The target is the bacterial sulfur carrier protein CysO: MPRVFIPPLLQRFTSGEDFVEIEGSTVREVVQNLEVEYPGIRDRICQEDRINPGIAVAVDGQISNEGMRRKVGPDSELQFIPAIGGG

The starting binder is a nanobody, numbered sequentially along its chain: QLQLQESGPGLVKPSETLSLTCTVSGGSVSDRYAAWGWIRQPPGKGLEWIGHIYNGRRTYYNPSLENRVTISVDTSKNQFSLKLSSVTAADTAVYYCARKDEEEMFSGGPPVRGQGTLVTVSS

A model of the two together, with the target as the first chain:
Amino acid sequence: MPRVFIPPLLQRFTSGEDFVEIEGSTVREVVQNLEVEYPGIRDRICQEDRINPGIAVAVDGQISNEGMRRKVGPDSELQFIPAIGGG
Amino acid sequence: QLQLQESGPGLVKPSETLSLTCTVSGGSVSDRYAAWGWIRQPPGKGLEWIGHIYNGRRTYYNPSLENRVTISVDTSKNQFSLKLSSVTAADTAVYYCARKDEEEMFSGGPPVRGQGTLVTVSS
Repeated sequence: MPRVFIPPLLQRFTSGEDFVEIEGSTVREVVQNLEVEYPGIRDRICQEDRINPGIAVAVDGQISNEGMRRKVGPDSELQFIPAIGGG
Repeated sequence: QLQLQESGPGLVKPSETLSLTCTVSGGSVSDRYAAWGWIRQPPGKGLEWIGHIYNGRRTYYNPSLENRVTISVDTSKNQFSLKLSSVTAADTAVYYCARKDEEEMFSGGPPVRGQGTLVTVSS
């Protein structure tokens, strides 16, 4: 089951947990399942079917621009982190 | 008031290591709500993200530079640094240090940025 790092400001949705286990084989699936477990959290992470532009997505420490279609392994760590550059 | 100031040599020889330091005032580099990073702008090109540290300890690097980049933090001096190894003329750019916190992450606000420092790679 993927482990998802929860940004500190969103940990109010997870009752203070910084890592949660969420099923999914893509970023889209993980975000959908995250919303089922923690209602309201999806609206902070994405708009419509796109990750918010202020957020970069990392899987196993590797950032890419694949967005919602990015594959996630069963033992992967998924992180939502501030996007500093590169607009 | 948060301020960021880049420092380091403005001239680096090919094959050597580019080393820059960002001194932070008005905030803490160990802030768990903030990312601290480096971006650069080569002459005539757009901004390129180099990497950043987030949540006080997690580092992320641009994959195109990953093998040559190290970002580290010195909490005792309230500084973070960039090392870019094996430089070539392609690494000539204006280098900026920057901070983006989670409020800016979710609201879409711009990062706080230093004034930038030109680093030239030349024999």

The structures and binding effects that follow may be plausible, but all are computed, not measured.

The first variant makes three edits to the binder: W36S in CDR1, R58K in CDR2 and E104D in CDR3. Trp36 only grazes target Ile84, Arg58 lies against target Phe19 and forms a salt bridge with Glu77, and Glu104 has no lasting contact. The result is a large predicted gain, and this variant becomes the template, the design on which further edits are made.

The nanobody settles into a different pose. Lys58 just reaches target Asp18, while Ser36 and Asp104 hold no steady contact. Binder framework residues Leu47 and Trp49 now form backbone-to-backbone hydrogen bonds with target Ile63 and Gly61, respectively. This pairing may explain the gain, since such bonds hold two chains in register, but no single edit can take the credit.

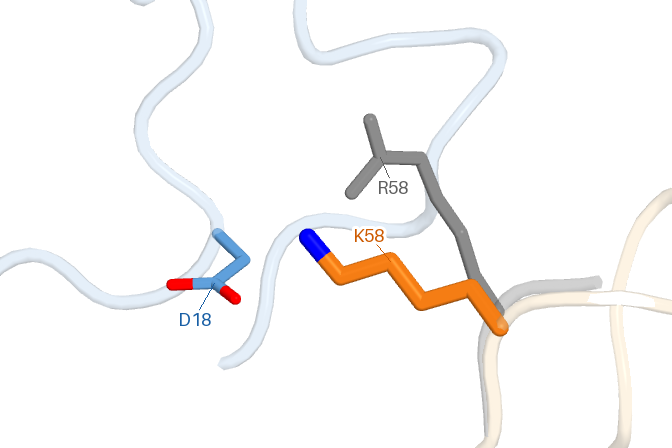
R58K near target Asp18, with the old binder laid onto the new pose, the old side chain gray, the new one orange and target residues blue. These views use one predicted model apiece and draw its polar contacts as dashes; the text goes by what most predictions agree on, which may be fewer bonds.

Next, Y54F removes the hydroxyl from a CDR2 tyrosine that rests on target Phe5, Pro8 and Pro82. A predicted loss follows, so the template stays. Phenylalanine keeps all three contacts, which suggests that the hydroxyl contributes something the packing does not reveal.

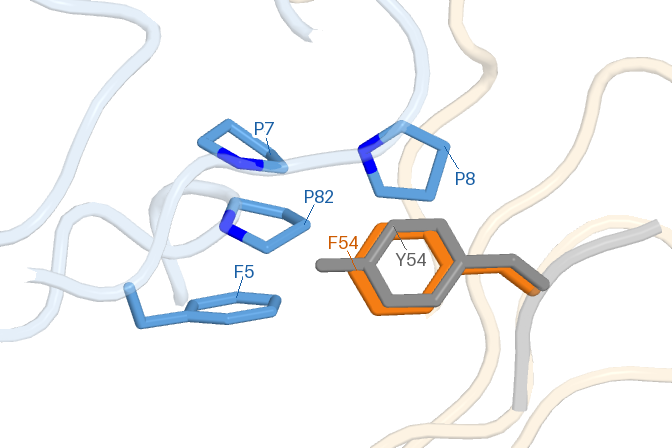
Y54F beside target Phe5, Pro7, Pro8 and Pro82.

H52N, Y54N and F106M come together. In CDR2, His52 touches target Pro82 and Tyr54 touches Phe5, Pro8 and Pro82; in CDR3, Phe106 meets target Leu9 and Arg44. The predicted loss is large, and the binder can no longer be placed reliably on the target. Removing three rings at once probably strips away too much packing surface, though their shares cannot be separated.

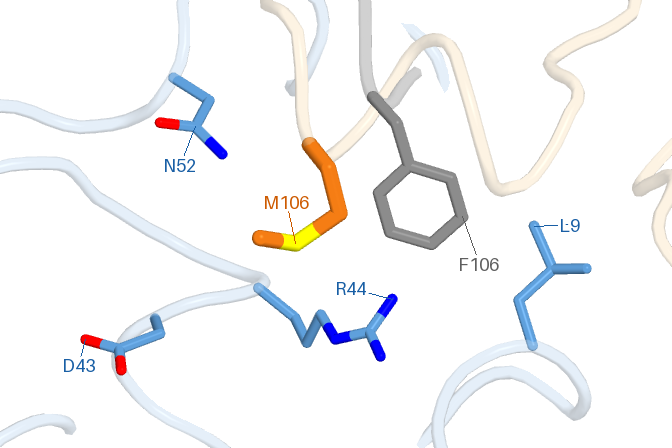
F106M with target Leu9, Asp43, Arg44 and Asn52.

Y54M puts a flexible chain in place of the ring that lies on target Phe5, Pro8 and Pro82. It brings a large predicted loss. Met54 contacts target Ile81 and Pro82 in a shifted pose, and both framework backbone bonds disappear. The ring may help hold the orientation that allows them.

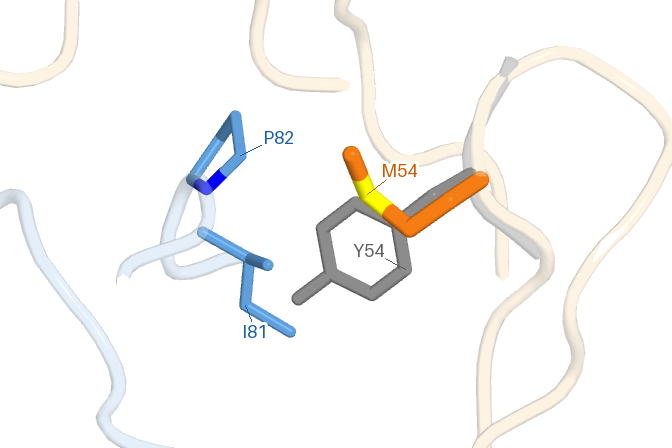
Y54M near target Ile81 and Pro82, with the old binder laid onto the new pose.

Another variant combines Y33T and A35S in CDR1 with Y54W. Tyr33 brushes target Leu9, Ala35 sits on target Pro82, and Tyr54 covers target Phe5, Pro8 and Pro82. Together they give a large predicted loss. Thr33 has no steady partner, Ser35 retains Pro82, and Trp54 keeps Phe5 and Pro82 but misses Pro8. The bigger ring may fit less well, though either CDR1 edit could also be responsible.

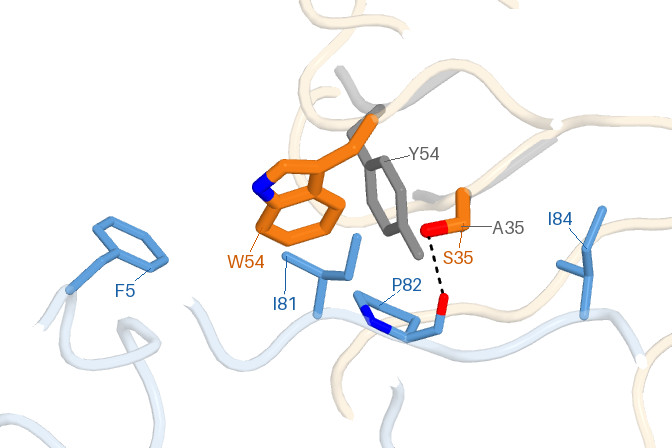
Y54W and A35S with target Phe5, Ile81, Pro82 and Ile84, the old binder overlaid on the new pose.

G56P in CDR2 is tried with K100Q and P111E in CDR3. Gly56 has no regular contact, Lys100 lies against target Gly54 and Pro82, and Pro111 against target Ala83, Ile84 and Gly85. This set yields a predicted loss. Pro56 adds no contact, Gln100 keeps Pro82, and Glu111 touches Ile84 and hydrogen-bonds to the Gly85 backbone. Reduced packing at binder position 111 or a constrained backbone at 56 could be the cost, but the edits are confounded.

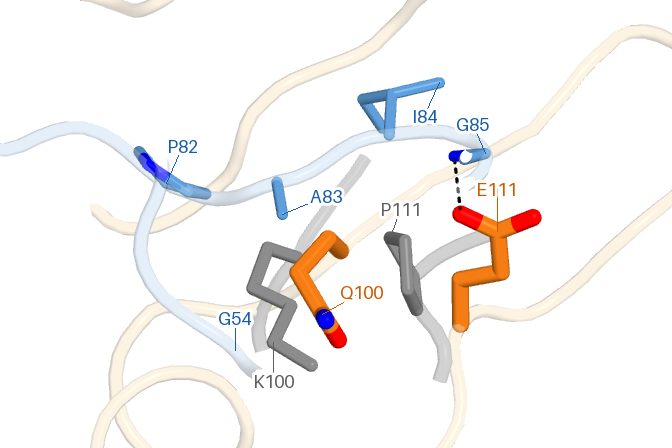
P111E and K100Q among target Gly54, Pro82, Ala83, Ile84 and Gly85.

A35M lengthens the small CDR1 side chain that sits on target Pro82. The outcome is a predicted loss. Met35 also reaches target Pro8, but binder Tyr60 loses its hydrogen bond to target Asp18 and its contact with Phe19. Added bulk in one place seems to unsettle the fit in another.

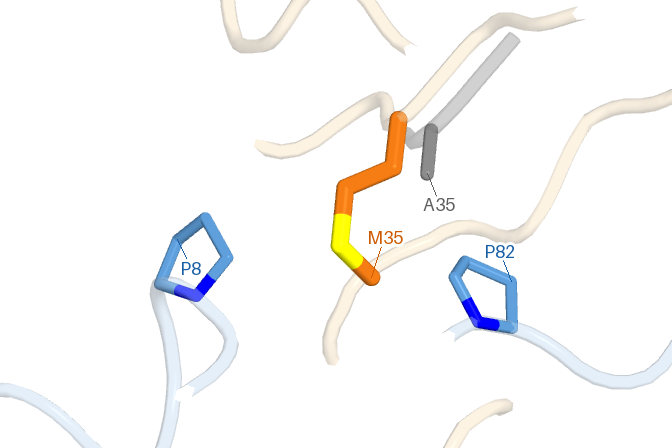
A35M beside target Pro8 and Pro82.

A35L replaces the same alanine, against target Pro82, with a branched side chain. Here the predicted loss is large. Leu35 touches target Pro8 and Pro82, and binder Tyr60 gives up the same interactions as with methionine. Leucine, being less pliable, may be harder to accommodate.

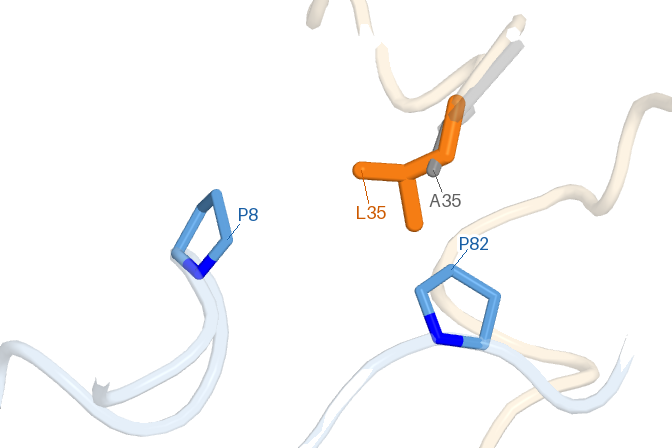
A35L beside target Pro8 and Pro82.

The next variant carries Y33Q, A35H and H52N. Tyr33 lightly touches target Leu9, while Ala35 and His52 both lean on target Pro82. A large predicted loss results. Gln33 holds no contact, His35 reaches target Pro8 and Pro82, and Asn52 only skims Pro82 and Ile84. Binder Tyr60 loses its hydrogen bonds to target Gln11 and Asp18, consistent with crowding at position 35, although that edit is not isolated.

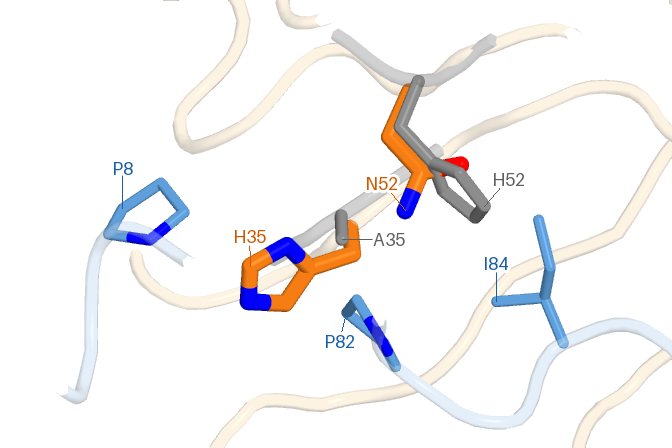
A35H and H52N with target Pro8, Pro82 and Ile84.

Y60P changes the CDR2 tyrosine that contacts target Phe5, Pro8, Asp18 and Phe19 and hydrogen-bonds to Gln11 and Asp18. It produces a large predicted loss. The pose moves, Pro60 lands on target Ala58, Gly61 and Ile81, and the framework backbone bonds break. Proline offers neither an aromatic ring nor a hydroxyl, so the edit probably removes an anchor for the pose.

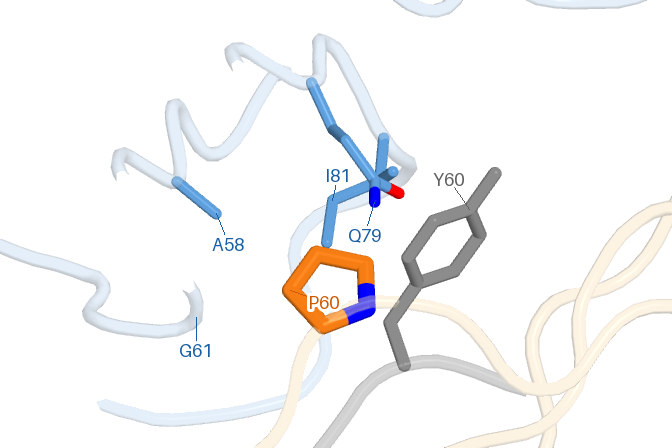
Y60P with target Ala58, Gly61, Gln79 and Ile81, the old binder overlaid on the new pose.

Y54A, K58H and K100M alter the tyrosine on target Phe5, Pro8 and Pro82, the lysine near target Asp18, and the lysine on target Gly54 and Pro82. The combination shows a large predicted loss. Ala54 scarcely reaches target Ile81, His58 has no steady contact, and Met100 lies on target Pro82 and Ala83. The missing ring is a likely contributor, given the single edits at 54, but need not be the only one.

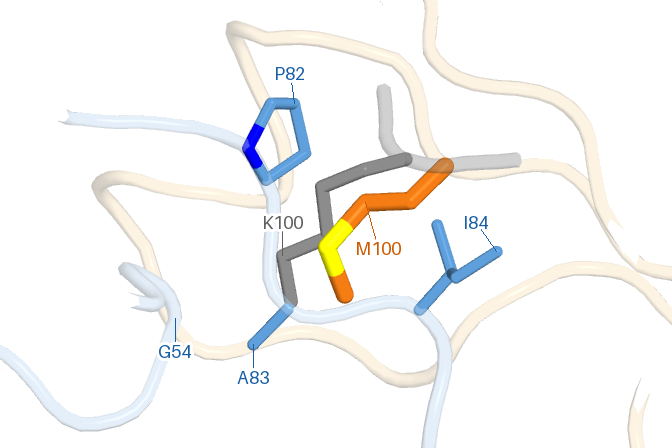
K100M among target Gly54, Pro82, Ala83 and Ile84.

H52M swaps out the CDR2 histidine resting on target Pro82. The predicted loss is large. Met52 touches both target Ile81 and Pro82, yet binder Tyr60 loses its bond to target Asp18 and binder Pro111 leaves target Gly85. Histidine's compact, polar ring may suit this space better than a hydrophobic chain.

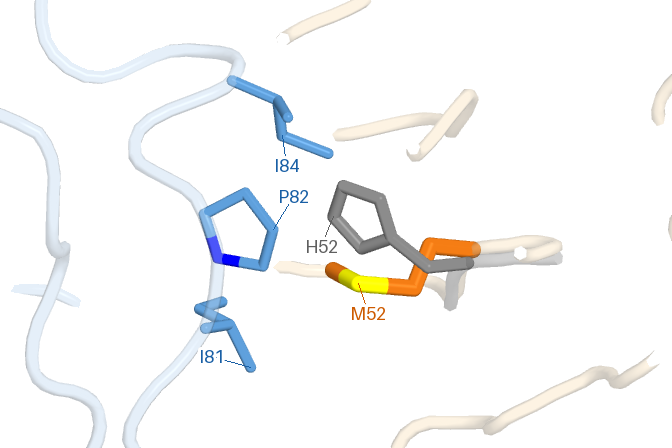
H52M near target Ile81, Pro82 and Ile84.

K100Q is now tried alone, replacing the CDR3 lysine that contacts target Gly54 and Pro82. It delivers a large predicted gain and is carried into the template. Gln100 keeps Pro82 and hydrogen-bonds to the backbone of target Ala83. Nearby, binder Met105 trades target Gly54 for Ile81, and binder Phe106 picks up target Ile55.

A neutral amide plausibly suits this largely nonpolar patch, satisfying a backbone group without the cost of burying a charge. The earlier loss with this same edit therefore seems to have come from combining it with G56P and P111E.

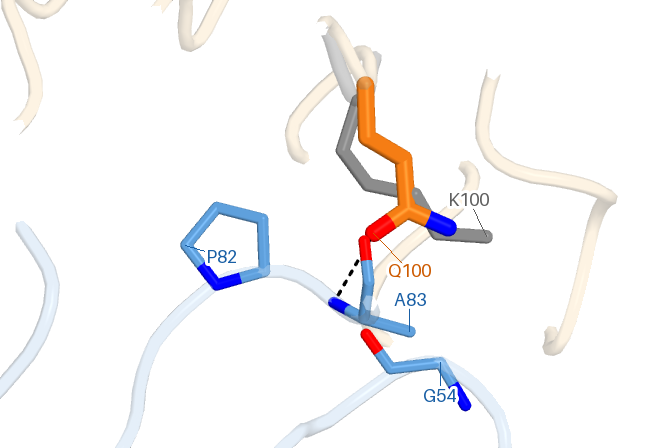
K100Q with target Gly54, Pro82 and Ala83.

On the new template, K58I replaces the lysine that just reaches target Asp18. This causes a large predicted loss. Ile58 has no steady contact, and the contacts alone hardly explain the size of the effect. Lysine may offer a longer-range attraction to the aspartate, or simply tolerate water better.

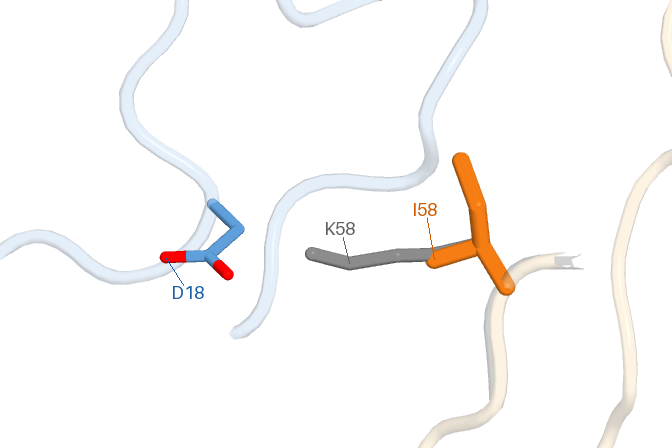
K58I near target Asp18.

R57G, Q100V and P111E follow. Arg57 in CDR2 has no regular partner, Gln100 touches target Pro82 and bonds to Ala83, and Pro111 lies along target Ala83 to Gly85. The variant registers a predicted loss. Gly57 makes no contact, and Val100 keeps Pro82 but its side chain cannot hydrogen-bond. Glu111 bonds to the backbone of target Ile84 and Gly85, apparently without making up for what the set of edits removes.

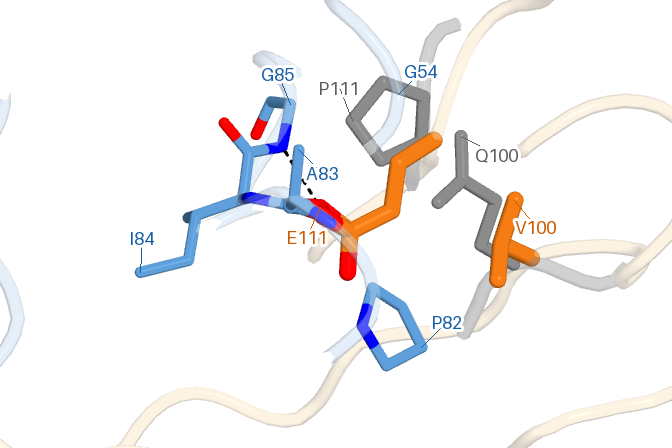
P111E and Q100V among target Gly54, Pro82, Ala83, Ile84 and Gly85.

K58L places leucine where lysine grazes target Asp18. The prediction is a large loss. Leu58 merely brushes target Pro8, with no other contacts changing. As with isoleucine, the inference is that a hydrophobic side chain is a poor substitute for a positive one near this aspartate.

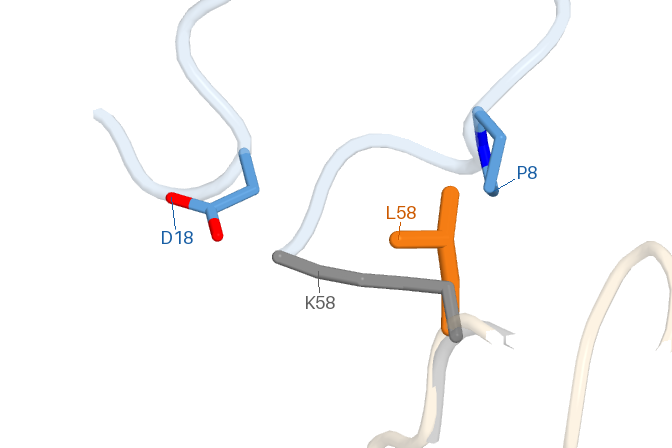
K58L with target Pro8 and Asp18.

H52W enlarges the ring that sits on target Pro82. A large loss is predicted. Trp52 adds target Ile81, and binder Lys58 gains a salt bridge with target Asp18, but binder Tyr60 and Pro63 come away from target Phe19 and Glu77, respectively. As with Met52, extra reach seems to disturb the surrounding fit.

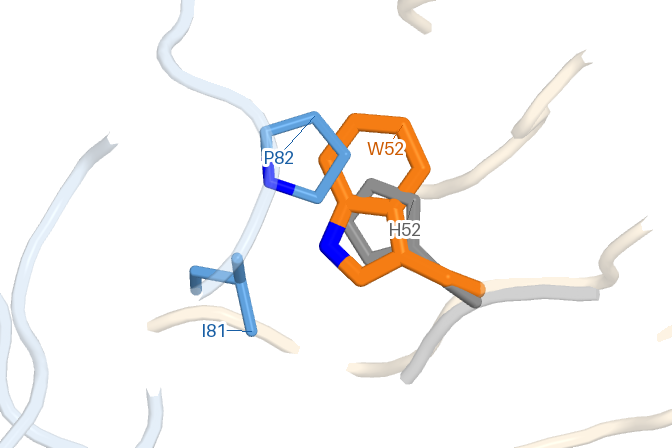
H52W beside target Ile81 and Pro82.

Y60F takes the hydroxyl off the tyrosine that contacts target Phe5, Asp18 and Phe19 and hydrogen-bonds to Gln11 and Asp18. That single atom's removal gives a large predicted loss. Phe60 still lies on Phe5 and Phe19 but makes neither bond, which suggests that the polar tip supplies much of this residue's value.

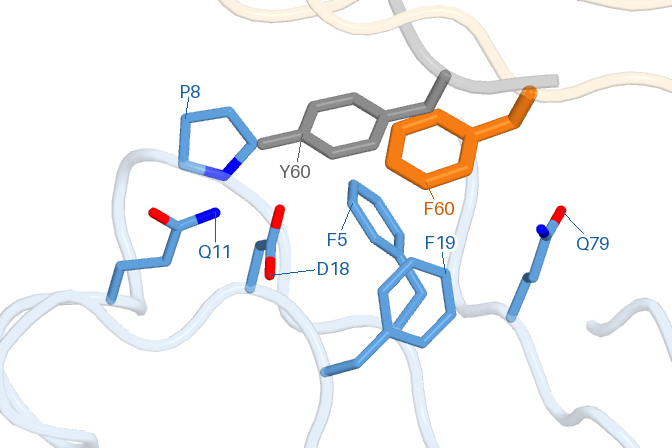
Y60F among target Phe5, Pro8, Gln11, Asp18, Phe19 and Gln79.

Y33W changes a CDR1 tyrosine that has no steady target contact in this template. Predicted binding is essentially unchanged, and the edit is not kept. Trp33 grazes target Leu9, and binder Arg113 gains a hydrogen bond to the backbone of target Gly85. Position 33 probably lies too near the rim for this swap to matter.

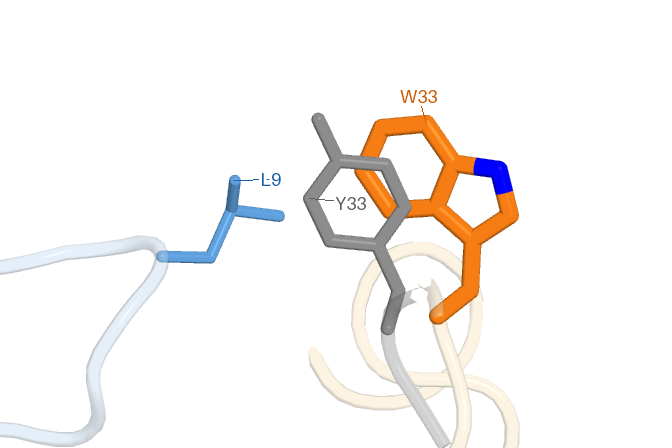
Y33W near target Leu9.

The best design overall carries W36S, R58K, K100Q and E104D, with a confidently modelled interface and a large predicted gain over the start: QLQLQESGPGLVKPSETLSLTCTVSGGSVSDRYAASGWIRQPPGKGLEWIGHIYNGRKTYYNPSLENRVTISVDTSKNQFSLKLSSVTAADTAVYYCARQDEEDMFSGGPPVRGQGTLVTVSS

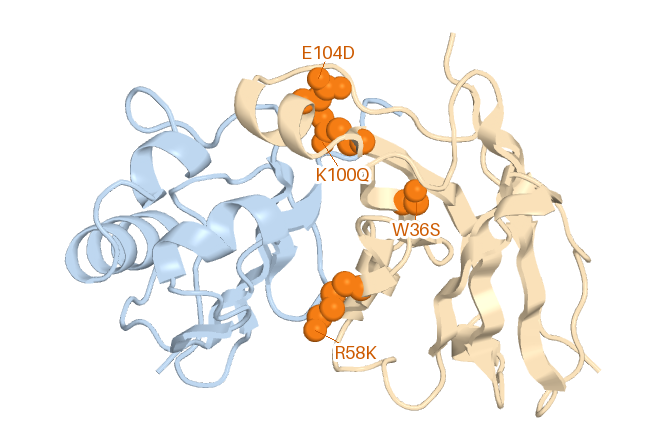
The final complex, with the target pale blue, the binder pale orange and side chains that differ from the start as orange spheres.

The predictions favor a binder whose framework Leu47 and Trp49 pair backbone to backbone with target Ile63 and Gly61. In CDR2, they favor tyrosine at 60, with its ring on target Phe5 and Phe19 and its hydroxyl available to Gln11 and Asp18. They also prefer tyrosine at 54 against target Phe5 and Pro8, histidine at 52 on target Pro82, and lysine over a hydrophobic residue at 58.

In CDR3, the clearest preference is for glutamine at 100, bonding to the backbone of target Ala83. Binder Glu102 bonds to the backbone of target Leu9, Met105 and Phe106 cover the hydrophobic surface around target Ile55, and Pro111 lies along target Ala83 to Gly85, though none of these four is tested alone.

The predictions argue against bulk at binder position 35, methionine or tryptophan at 52, and removing the hydroxyl at 54 or 60. An extra contact near target Pro82 is no predicted advantage when it comes with a looser hold by binder Tyr60.